# Designing a minibinder for a Perkinsela leucine-rich repeat protein

The target is a leucine-rich repeat protein from Perkinsela sp. CCAP 1560/4.

Target sequence: MKIVKMCRNALSGTIQLADLPGKMEVVDISFNNLIGCLDLDRLPATVRTLYLRENKFTGEISLEHLPKCFKYLSLQNNQLSGTICLTFLPPAFQSLHLRKNNFEGSLNFTQLPNSISEMYLSENRFSGTVDLGNLPESMEDLDVGNNAISGTVREPLGLRAVFDGNDELTVERIE

Starting binder sequence: MIEEKIEEFLEKAKELGYKEPPEEFLKEAKKALSEIIESRGDNKELMKFLYEFEDKLFEYLKENQ

Here is the predicted structure of the unmutated complex.
């Protein structure tokens, strides 16, 4: 079994990611009422896509041990919290959707993989400063709107970026 | 190009095992995007379009699977 789709099924309770079949590649259990924590360190090595958006997951997550083949993570619109480490993303990683959660802490964009295309991180509680000076050329979209990011950033050319809703952030535009 | 993002979401939906939406659904979405581009909508407006498109796409596909 390589693909699991169980969306909009009013599922409740918890999920144990370690119990996924060992050949699983794609998981979409979005739009349910699932609760509890997610242990992303326990994904089968074959998983490349995990969509668990629109549930009631809580607790912290770790992105430090995602499978090497992992490409797409969508956990938007849950109740996840804690900090996020972006310095160990796997080499094939392309898409991070964490919008509408309770994540906090700073964001380190200085060690993103050369495959990264989009990061949608808006509507969280991320804070501190960000450094956009070393973004991979593959980056197309970066949304950090409606957080608590501060300091000054210079908007890179060719990046579709959103910074709105960070009250203490100054964005220097290129003329 | 932002238009390419519509196709990227369709490709992601195919990888998740969903069928393609009807042509009329896509035509309406592309028309709405063209209006934002013609009005010189900023990145915030473009991102809002992308989030709304993704939500509507998966809502439609899940109801019609």
């Amino acid at each position: 079994m390589k693909i699991v789709k169980m969306c909009r099924n009013a599922l409740s309770g918890t999920i144990q990611l370690a119990d996924l079949p060992g050949k699983m590649e794609v998981v979409d259990i979005s739009f349910n009422n699932l609760i509890g924590c997610l242990d992303l360190d326990r994904l089968p090595a074959t998983v490349r896509t995990l969509y668990l958006r629109e549930n009631k997951f809580t607790g912290e997550i770790s992105l430090e041990h995602l499978p090497k083949c992992f490409k797409y993570l969508s956990l938007q619109n849950n109740q996840l919290s804690g900090t996020i480490c972006l310095t160990f993303l796997p080499p094939a990683f392309q898409s991070l959707h964490l919008r509408k959660n309770n994540f906090e802490g700073s964001l380190n964009f200085t060690q993103l993989p050369n495959s990264i295309s989009e990061m949608y991180l808006s509507e969280n509680r991320f804070s501190g400063t960000v450094d956009l000076g070393n973004l991979p050329e593959s980056m197309e979209d970066l949304d950090v709107g409606n957080n608590a990011i501060s300091g000054t950033v210079r908007e890179p050319l060719g990046l579709r970026a959103v910074f709105d809703g960070n009250d203490e952030l100054t964005v220097e535009r290129i003329e | 190009m932002i238009e390419e993002k519509i196709e990227e979401f369709l490709e992601k939906a195919k990888e998740l095992g969903y069928k393609e939406p009807p042509e009329e659904f896509l035509k309406e979405a592309k028309k709405a995007l063209s209006e934002i581009i013609e009005s010189r909508g900023d990145n915030k407006e473009l991102m809002k379009f992308l989030y709304e498109f993704e939500d509507k796409l998966f809502e439609y596909l899940k109801e019609n699977q």

Every structure and outcome here is a computed prediction, with no laboratory measurement behind it.

## Design 1: Met1Gln, Tyr18Glu, Phe58Tyr

Problem: In the binder, Met1 grazes target Arg160, Tyr18 rests against target Lys5, and Phe58 brushes target Arg53. What follows from replacing all three?

Solution: The set is predicted to be severely damaging, leaving no reliable binding arrangement. Losing the ring of Tyr18 may matter, but the replacements cannot be separated.

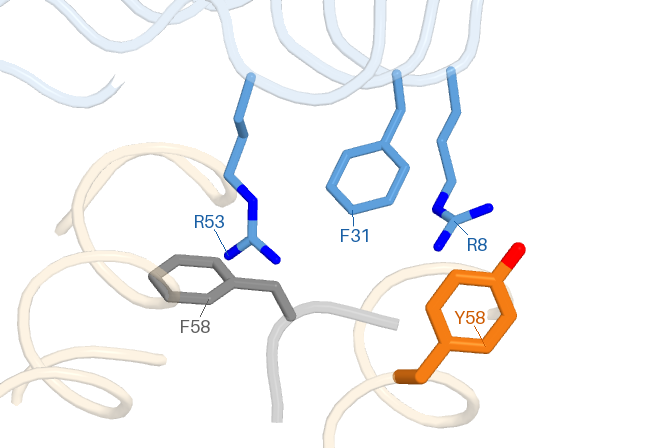
Phe58Tyr is overlaid on the earlier pose, with the old side chain gray, the new one orange, and target Arg8, Phe31 and Arg53 blue. Here and below, any dashes link polar atoms that lie close in one sampled model; only those that persist from model to model count as bonds in the text.

## Design 2: Asp55Trp

Problem: Binder Asp55 forms a salt bridge with target Arg53 but lies near the similarly charged target Glu54. How does tryptophan fare?

Solution: It is predicted to destabilize the complex greatly. The binder's placement becomes uncertain, perhaps because the large ring crowds this polar patch.

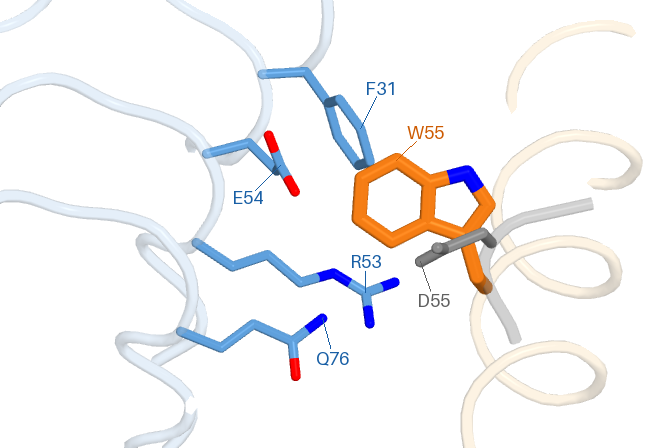
Asp55Trp appears beside target Phe31, Arg53, Glu54 and Gln76.

## Design 3: Phe9Leu, Asn43Asp

Problem: Binder Phe9 skims target His97, while binder Asn43 contacts target Arg160 and hydrogen-bonds to the backbone of target Ala161. What do leucine and aspartate do?

Solution: Together they are predicted to weaken binding sharply, and no clear docking emerges. Aspartate lacks asparagine's hydrogen-bond donor, a possible cause, though Phe9Leu may contribute.

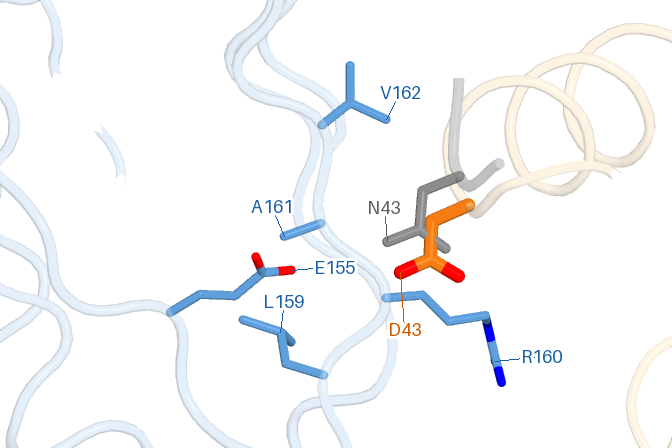
Asn43Asp is shown with target Arg160, Ala161 and Val162.

## Design 4: Leu16Lys, Tyr18Asn, Asp55Gln

Problem: Binder Leu16 lies against target Val26, Asp28 and Tyr51. What if it changes along with Tyr18 and Asp55, the partners of target Lys5 and Arg53?

Solution: The combination is predicted to be very damaging, with no dependable interface. It removes two packing side chains and a salt bridge, so the blame is unclear.

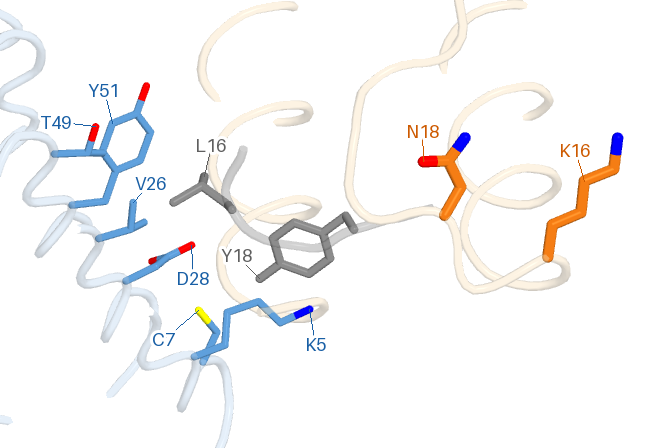
Leu16Lys and Tyr18Asn are overlaid on the earlier pose near target Lys5, Val26, Asp28 and Tyr51.

## Design 5: Lys5His

Problem: On the binder's first helix, Lys5 forms salt bridges with target Glu118, Glu140 and Asp141. How does histidine compare?

Solution: Binding is predicted to weaken drastically, and the binder finds no settled position. Short and mostly neutral, histidine probably cannot satisfy this acidic cluster.

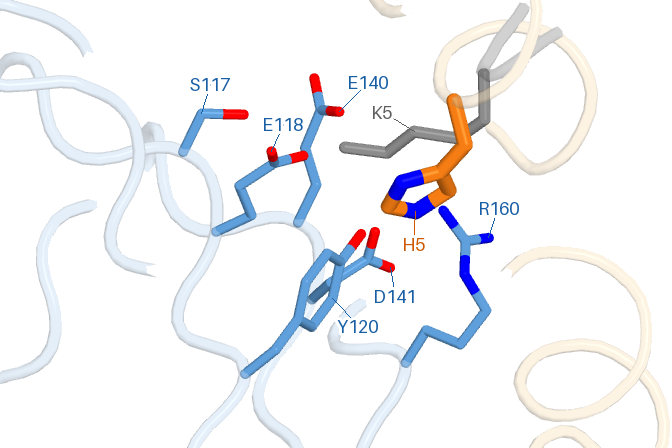
Lys5His is overlaid on the earlier pose beside target Glu118, Glu140 and Asp141.

## Design 6: Leu16Glu, Met47Arg

Problem: Binder Met47 nestles among target Tyr120, Asp141, Arg160 and Val162, and binder Leu16 adjoins target Asp28. What happens when both become charged?

Solution: The pair is predicted to destabilize the complex severely, leaving its geometry unresolved. Either replacement could meet repulsion, glutamate from target Asp28 or arginine from target Arg160.

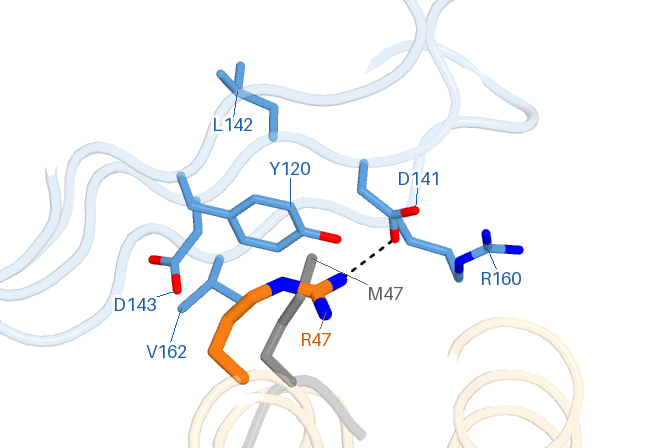
Met47Arg is drawn with target Tyr120, Asp141, Arg160 and Val162.

## Design 7: Lys62Met

Problem: Late in the binder's third helix, Lys62 touches target Cys7. What does methionine do here?

Solution: It is predicted to strengthen binding greatly, and this replaces the starting binder as the best design so far. Met62 contacts target Cys7, Arg8 and Phe31. A nonpolar chain likely suits the cysteine and the aromatic ring while removing a positive charge near the arginine. Elsewhere, binder Glu15 gains contact with target Val26, and binder Met47 with target Asp143.

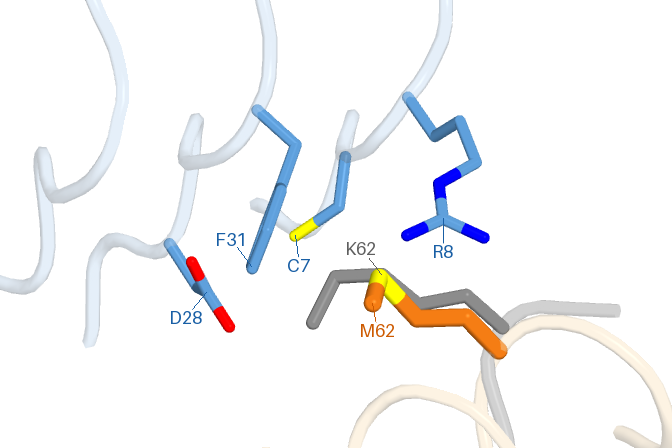
Lys62Met appears with target Cys7, Arg8 and Phe31.

## Design 8: Lys5Arg

Problem: Binder Lys5 now hydrogen-bonds to target Ser117 and lies snugly against target Glu140 and Asp141, keeping its salt bridges. What changes with arginine?

Solution: The replacement is predicted to be damaging. The salt bridges and hydrogen bond survive, but packing shifts to target Glu118, suggesting that lysine's shape matters alongside its charge.

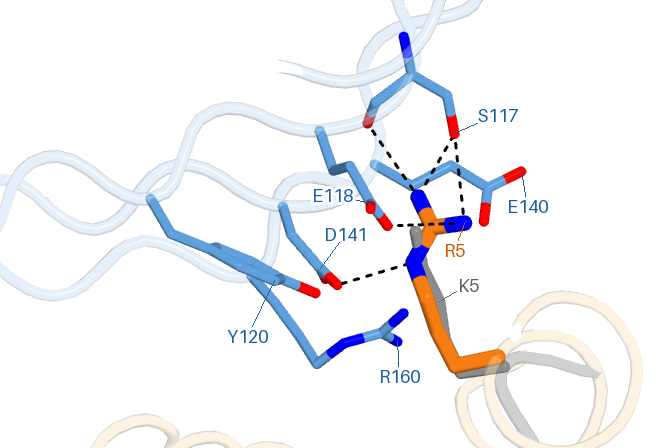
Lys5Arg is shown among target Ser117, Glu118, Glu140 and Asp141.

## Design 9: Leu16Ala

Problem: Binder Leu16 now leans on target Asp28 and Tyr51. What comes of shortening it?

Solution: Alanine is predicted to be tolerated, with no clear gain, so leucine stays. Ala16 only grazes the target. New hydrogen bonds, including binder Glu15 to target Tyr72 and binder Tyr18 to target Asp28, may offset losses such as binder Asp55's salt bridge.

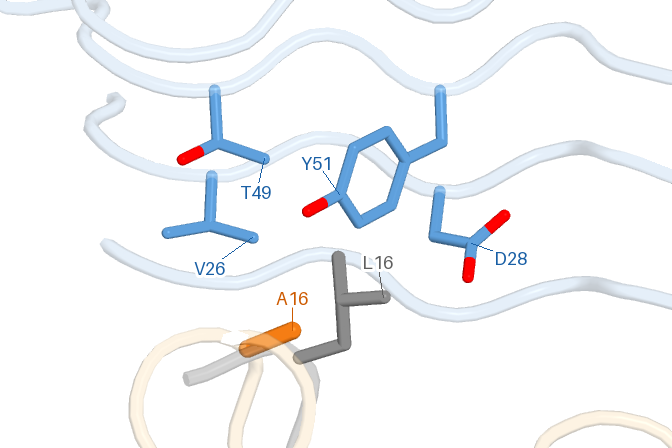
Leu16Ala appears beside target Val26, Asp28 and Tyr51.

## Design 10: Asn43Ser, Tyr51Asp

Problem: Binder Asn43 bonds to the target backbone. Binder Tyr51 meets target Arg99 and Tyr120 and hydrogen-bonds to target Asp143. How do smaller residues fare?

Solution: They are predicted to weaken binding greatly, with no credible docking. Serine may fall short of the backbone, and aspartate could repel target Asp143. Either might be responsible.

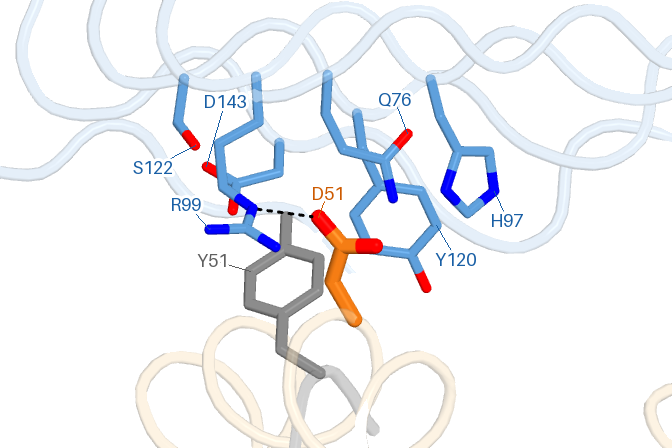
Tyr51Asp is drawn with target Arg99, Tyr120 and Asp143.

## Design 11: Leu16Tyr

Problem: What if binder Leu16, against target Asp28 and Tyr51, becomes aromatic?

Solution: Tyrosine is predicted to be highly damaging, and the interface loses definition. Since alanine is tolerated, limited room is the likely explanation.

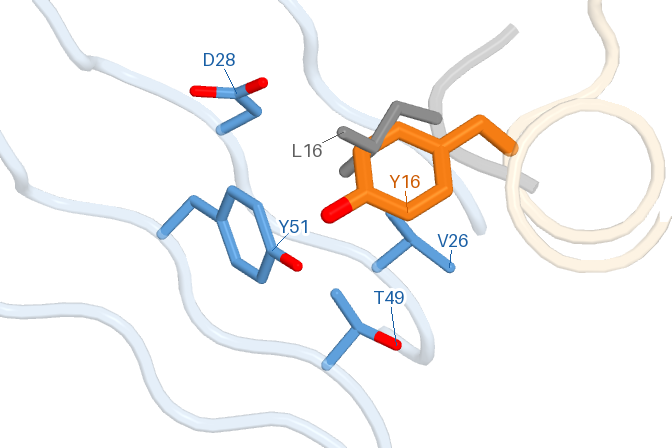
Leu16Tyr is shown near target Val26, Asp28 and Tyr51.

## Design 12: Asn43Met

Problem: Binder Asn43 touches target Arg160 and bonds to the backbone of target Ala161. What is the effect of methionine?

Solution: This single replacement is predicted to destabilize the complex markedly, leaving no trustworthy arrangement. Methionine presumably cannot reproduce the amide's hydrogen bond, a reading consistent with the aspartate and serine designs.

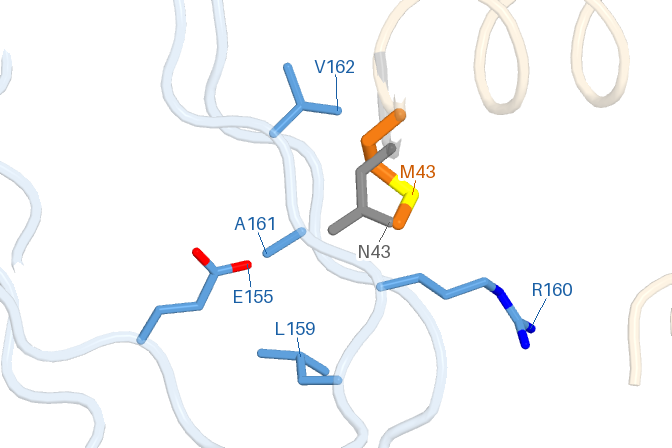
Asn43Met appears alongside target Arg160, Ala161 and Val162.

## Design 13: Glu15Val, Tyr18Gln, Gln65Tyr

Problem: Binder Glu15 pairs with target Arg48 and contacts target Val26, Thr49 and Tyr72. Binder Tyr18 and, faintly, Gln65 touch target Lys5. What do these replacements bring?

Solution: Binding is predicted to weaken steeply, and the binder cannot be placed reliably. Losing the glutamate's charge or the ring at position 18 could explain this, but neither is isolated.

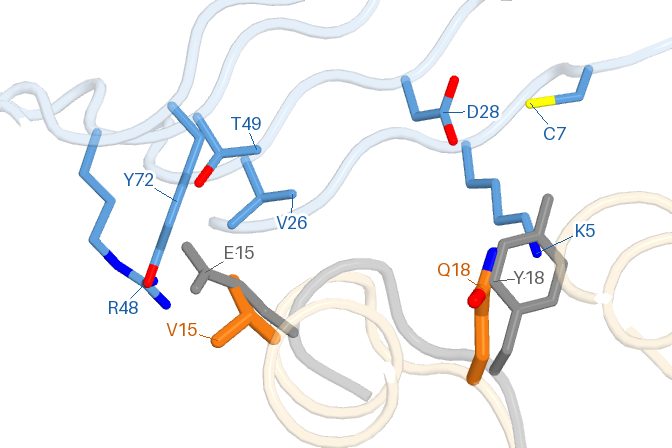
Glu15Val and Tyr18Gln are drawn with target Lys5, Arg48, Thr49 and Tyr72.

## Design 14: Glu54Asp, Met62Phe

Problem: Binder Glu54 lies along target Arg53 in a salt bridge, and binder Met62 covers target Cys7, Arg8 and Phe31. How do a shorter acid and a ring compare?

Solution: The pair is predicted to be tolerated, without improvement, and is not kept. Asp54 retains the salt bridge and Phe62 covers the same patch, so preserving the chemistry seems sufficient.

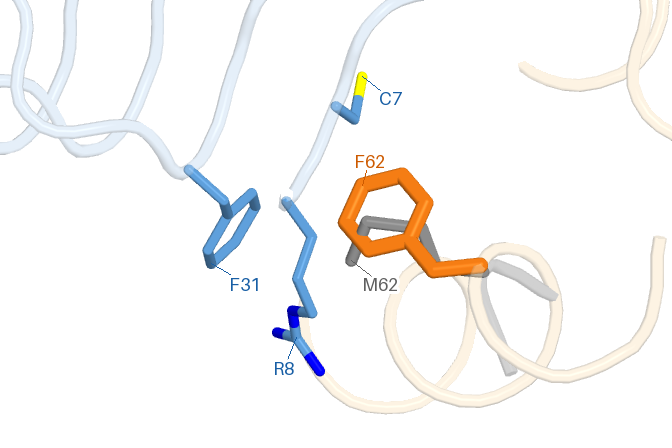
Met62Phe is shown with target Cys7, Arg8 and Phe31.

## Design 15: Lys48Asp, Leu50Ile

Problem: In the binder's third helix, Lys48 has no lasting target contact and Leu50 brushes target Tyr120 and Asp141. What results from replacing both?

Solution: The change is predicted to be advantageous, giving a new best design so far. Ile50 also grazes target Arg160, while Asp48 still has no regular partner. These contacts do not explain the gain.

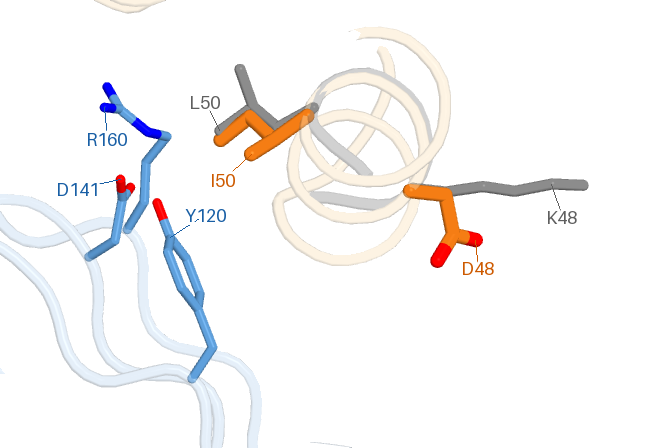
Leu50Ile and Lys48Asp appear with target Tyr120, Asp141 and Arg160.

## Design 16: Leu16Ala

Problem: Binder Leu16 still contacts target Asp28 and Tyr51. How does alanine behave in this new background?

Solution: Predicted binding is essentially unchanged, so leucine remains. The hydrogen bonds to target Tyr72 and Asp28 reappear, perhaps balancing lost salt bridges to target Arg53 and Arg8.

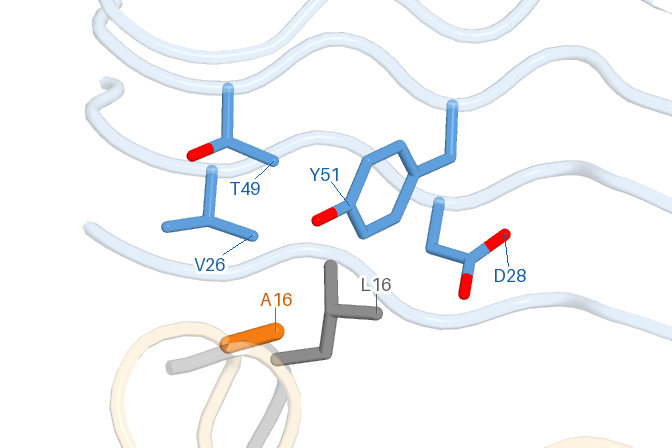
Leu16Ala is drawn beside target Val26, Asp28, Thr49 and Tyr51.

## Design 17: Leu16Ala, Ser39Lys, Glu59Lys

Problem: Binder Leu16 meets target Asp28 and Tyr51, binder Ser39 has no consistent target partner, and binder Glu59 pairs with target Arg8. What do an alanine and two lysines do?

Solution: Together they are predicted to stabilize the complex, and all are kept. Lys59 lies against target Arg8 and Phe31 and forms a salt bridge with target Glu54. The hydrogen bonds to target Tyr72 and Asp28 return, while salt bridges to target Arg48 and from binder Asp55 disappear. Since Leu16Ala alone is neutral, Lys59 is a plausible contributor, though its effect cannot be separated from that of Ser39Lys.

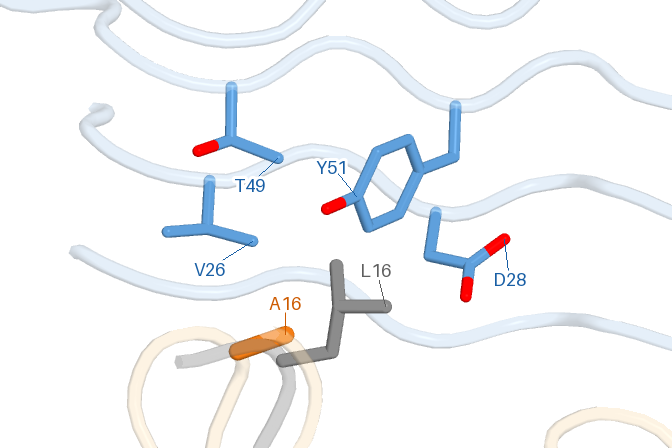
Leu16Ala is shown with target Val26, Asp28, Thr49 and Tyr51.

## The resulting binder

Design 17 is the best overall and is predicted to bind far better than the start. It carries Leu16Ala, Ser39Lys, Lys48Asp, Leu50Ile, Glu59Lys and Lys62Met.

Final binder sequence: MIEEKIEEFLEKAKEAGYKEPPEEFLKEAKKALSEIIEKRGDNKELMDFIYEFEDKLFKYLMENQ

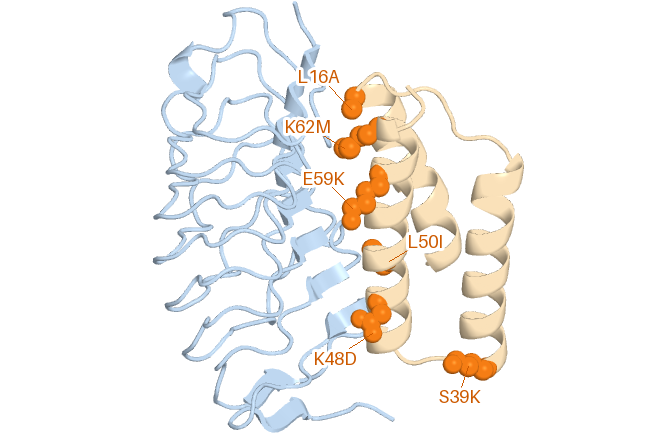
The final complex shows the target in pale blue, the binder in pale orange, and the replaced side chains as orange spheres.

## What this target wants

The predictions favor lysine at binder position 5, facing target Glu118, Glu140 and Asp141, and asparagine at 43, bonding to the target backbone. At 62 they favor a nonpolar side chain over target Cys7, Arg8 and Phe31, where methionine gives the clearest gain and phenylalanine appears acceptable.

On the weaker evidence of combined replacements, they favor keeping binder Met47 and Tyr51 against target Tyr120, along with binder Glu15, Tyr18, an acid at 54 and lysine at 59.

They disfavor bulky rings at binder positions 16 and 55, and even the conservative arginine at 5. Charges at 16, 47 and 51 also look risky, although each appears only alongside other replacements.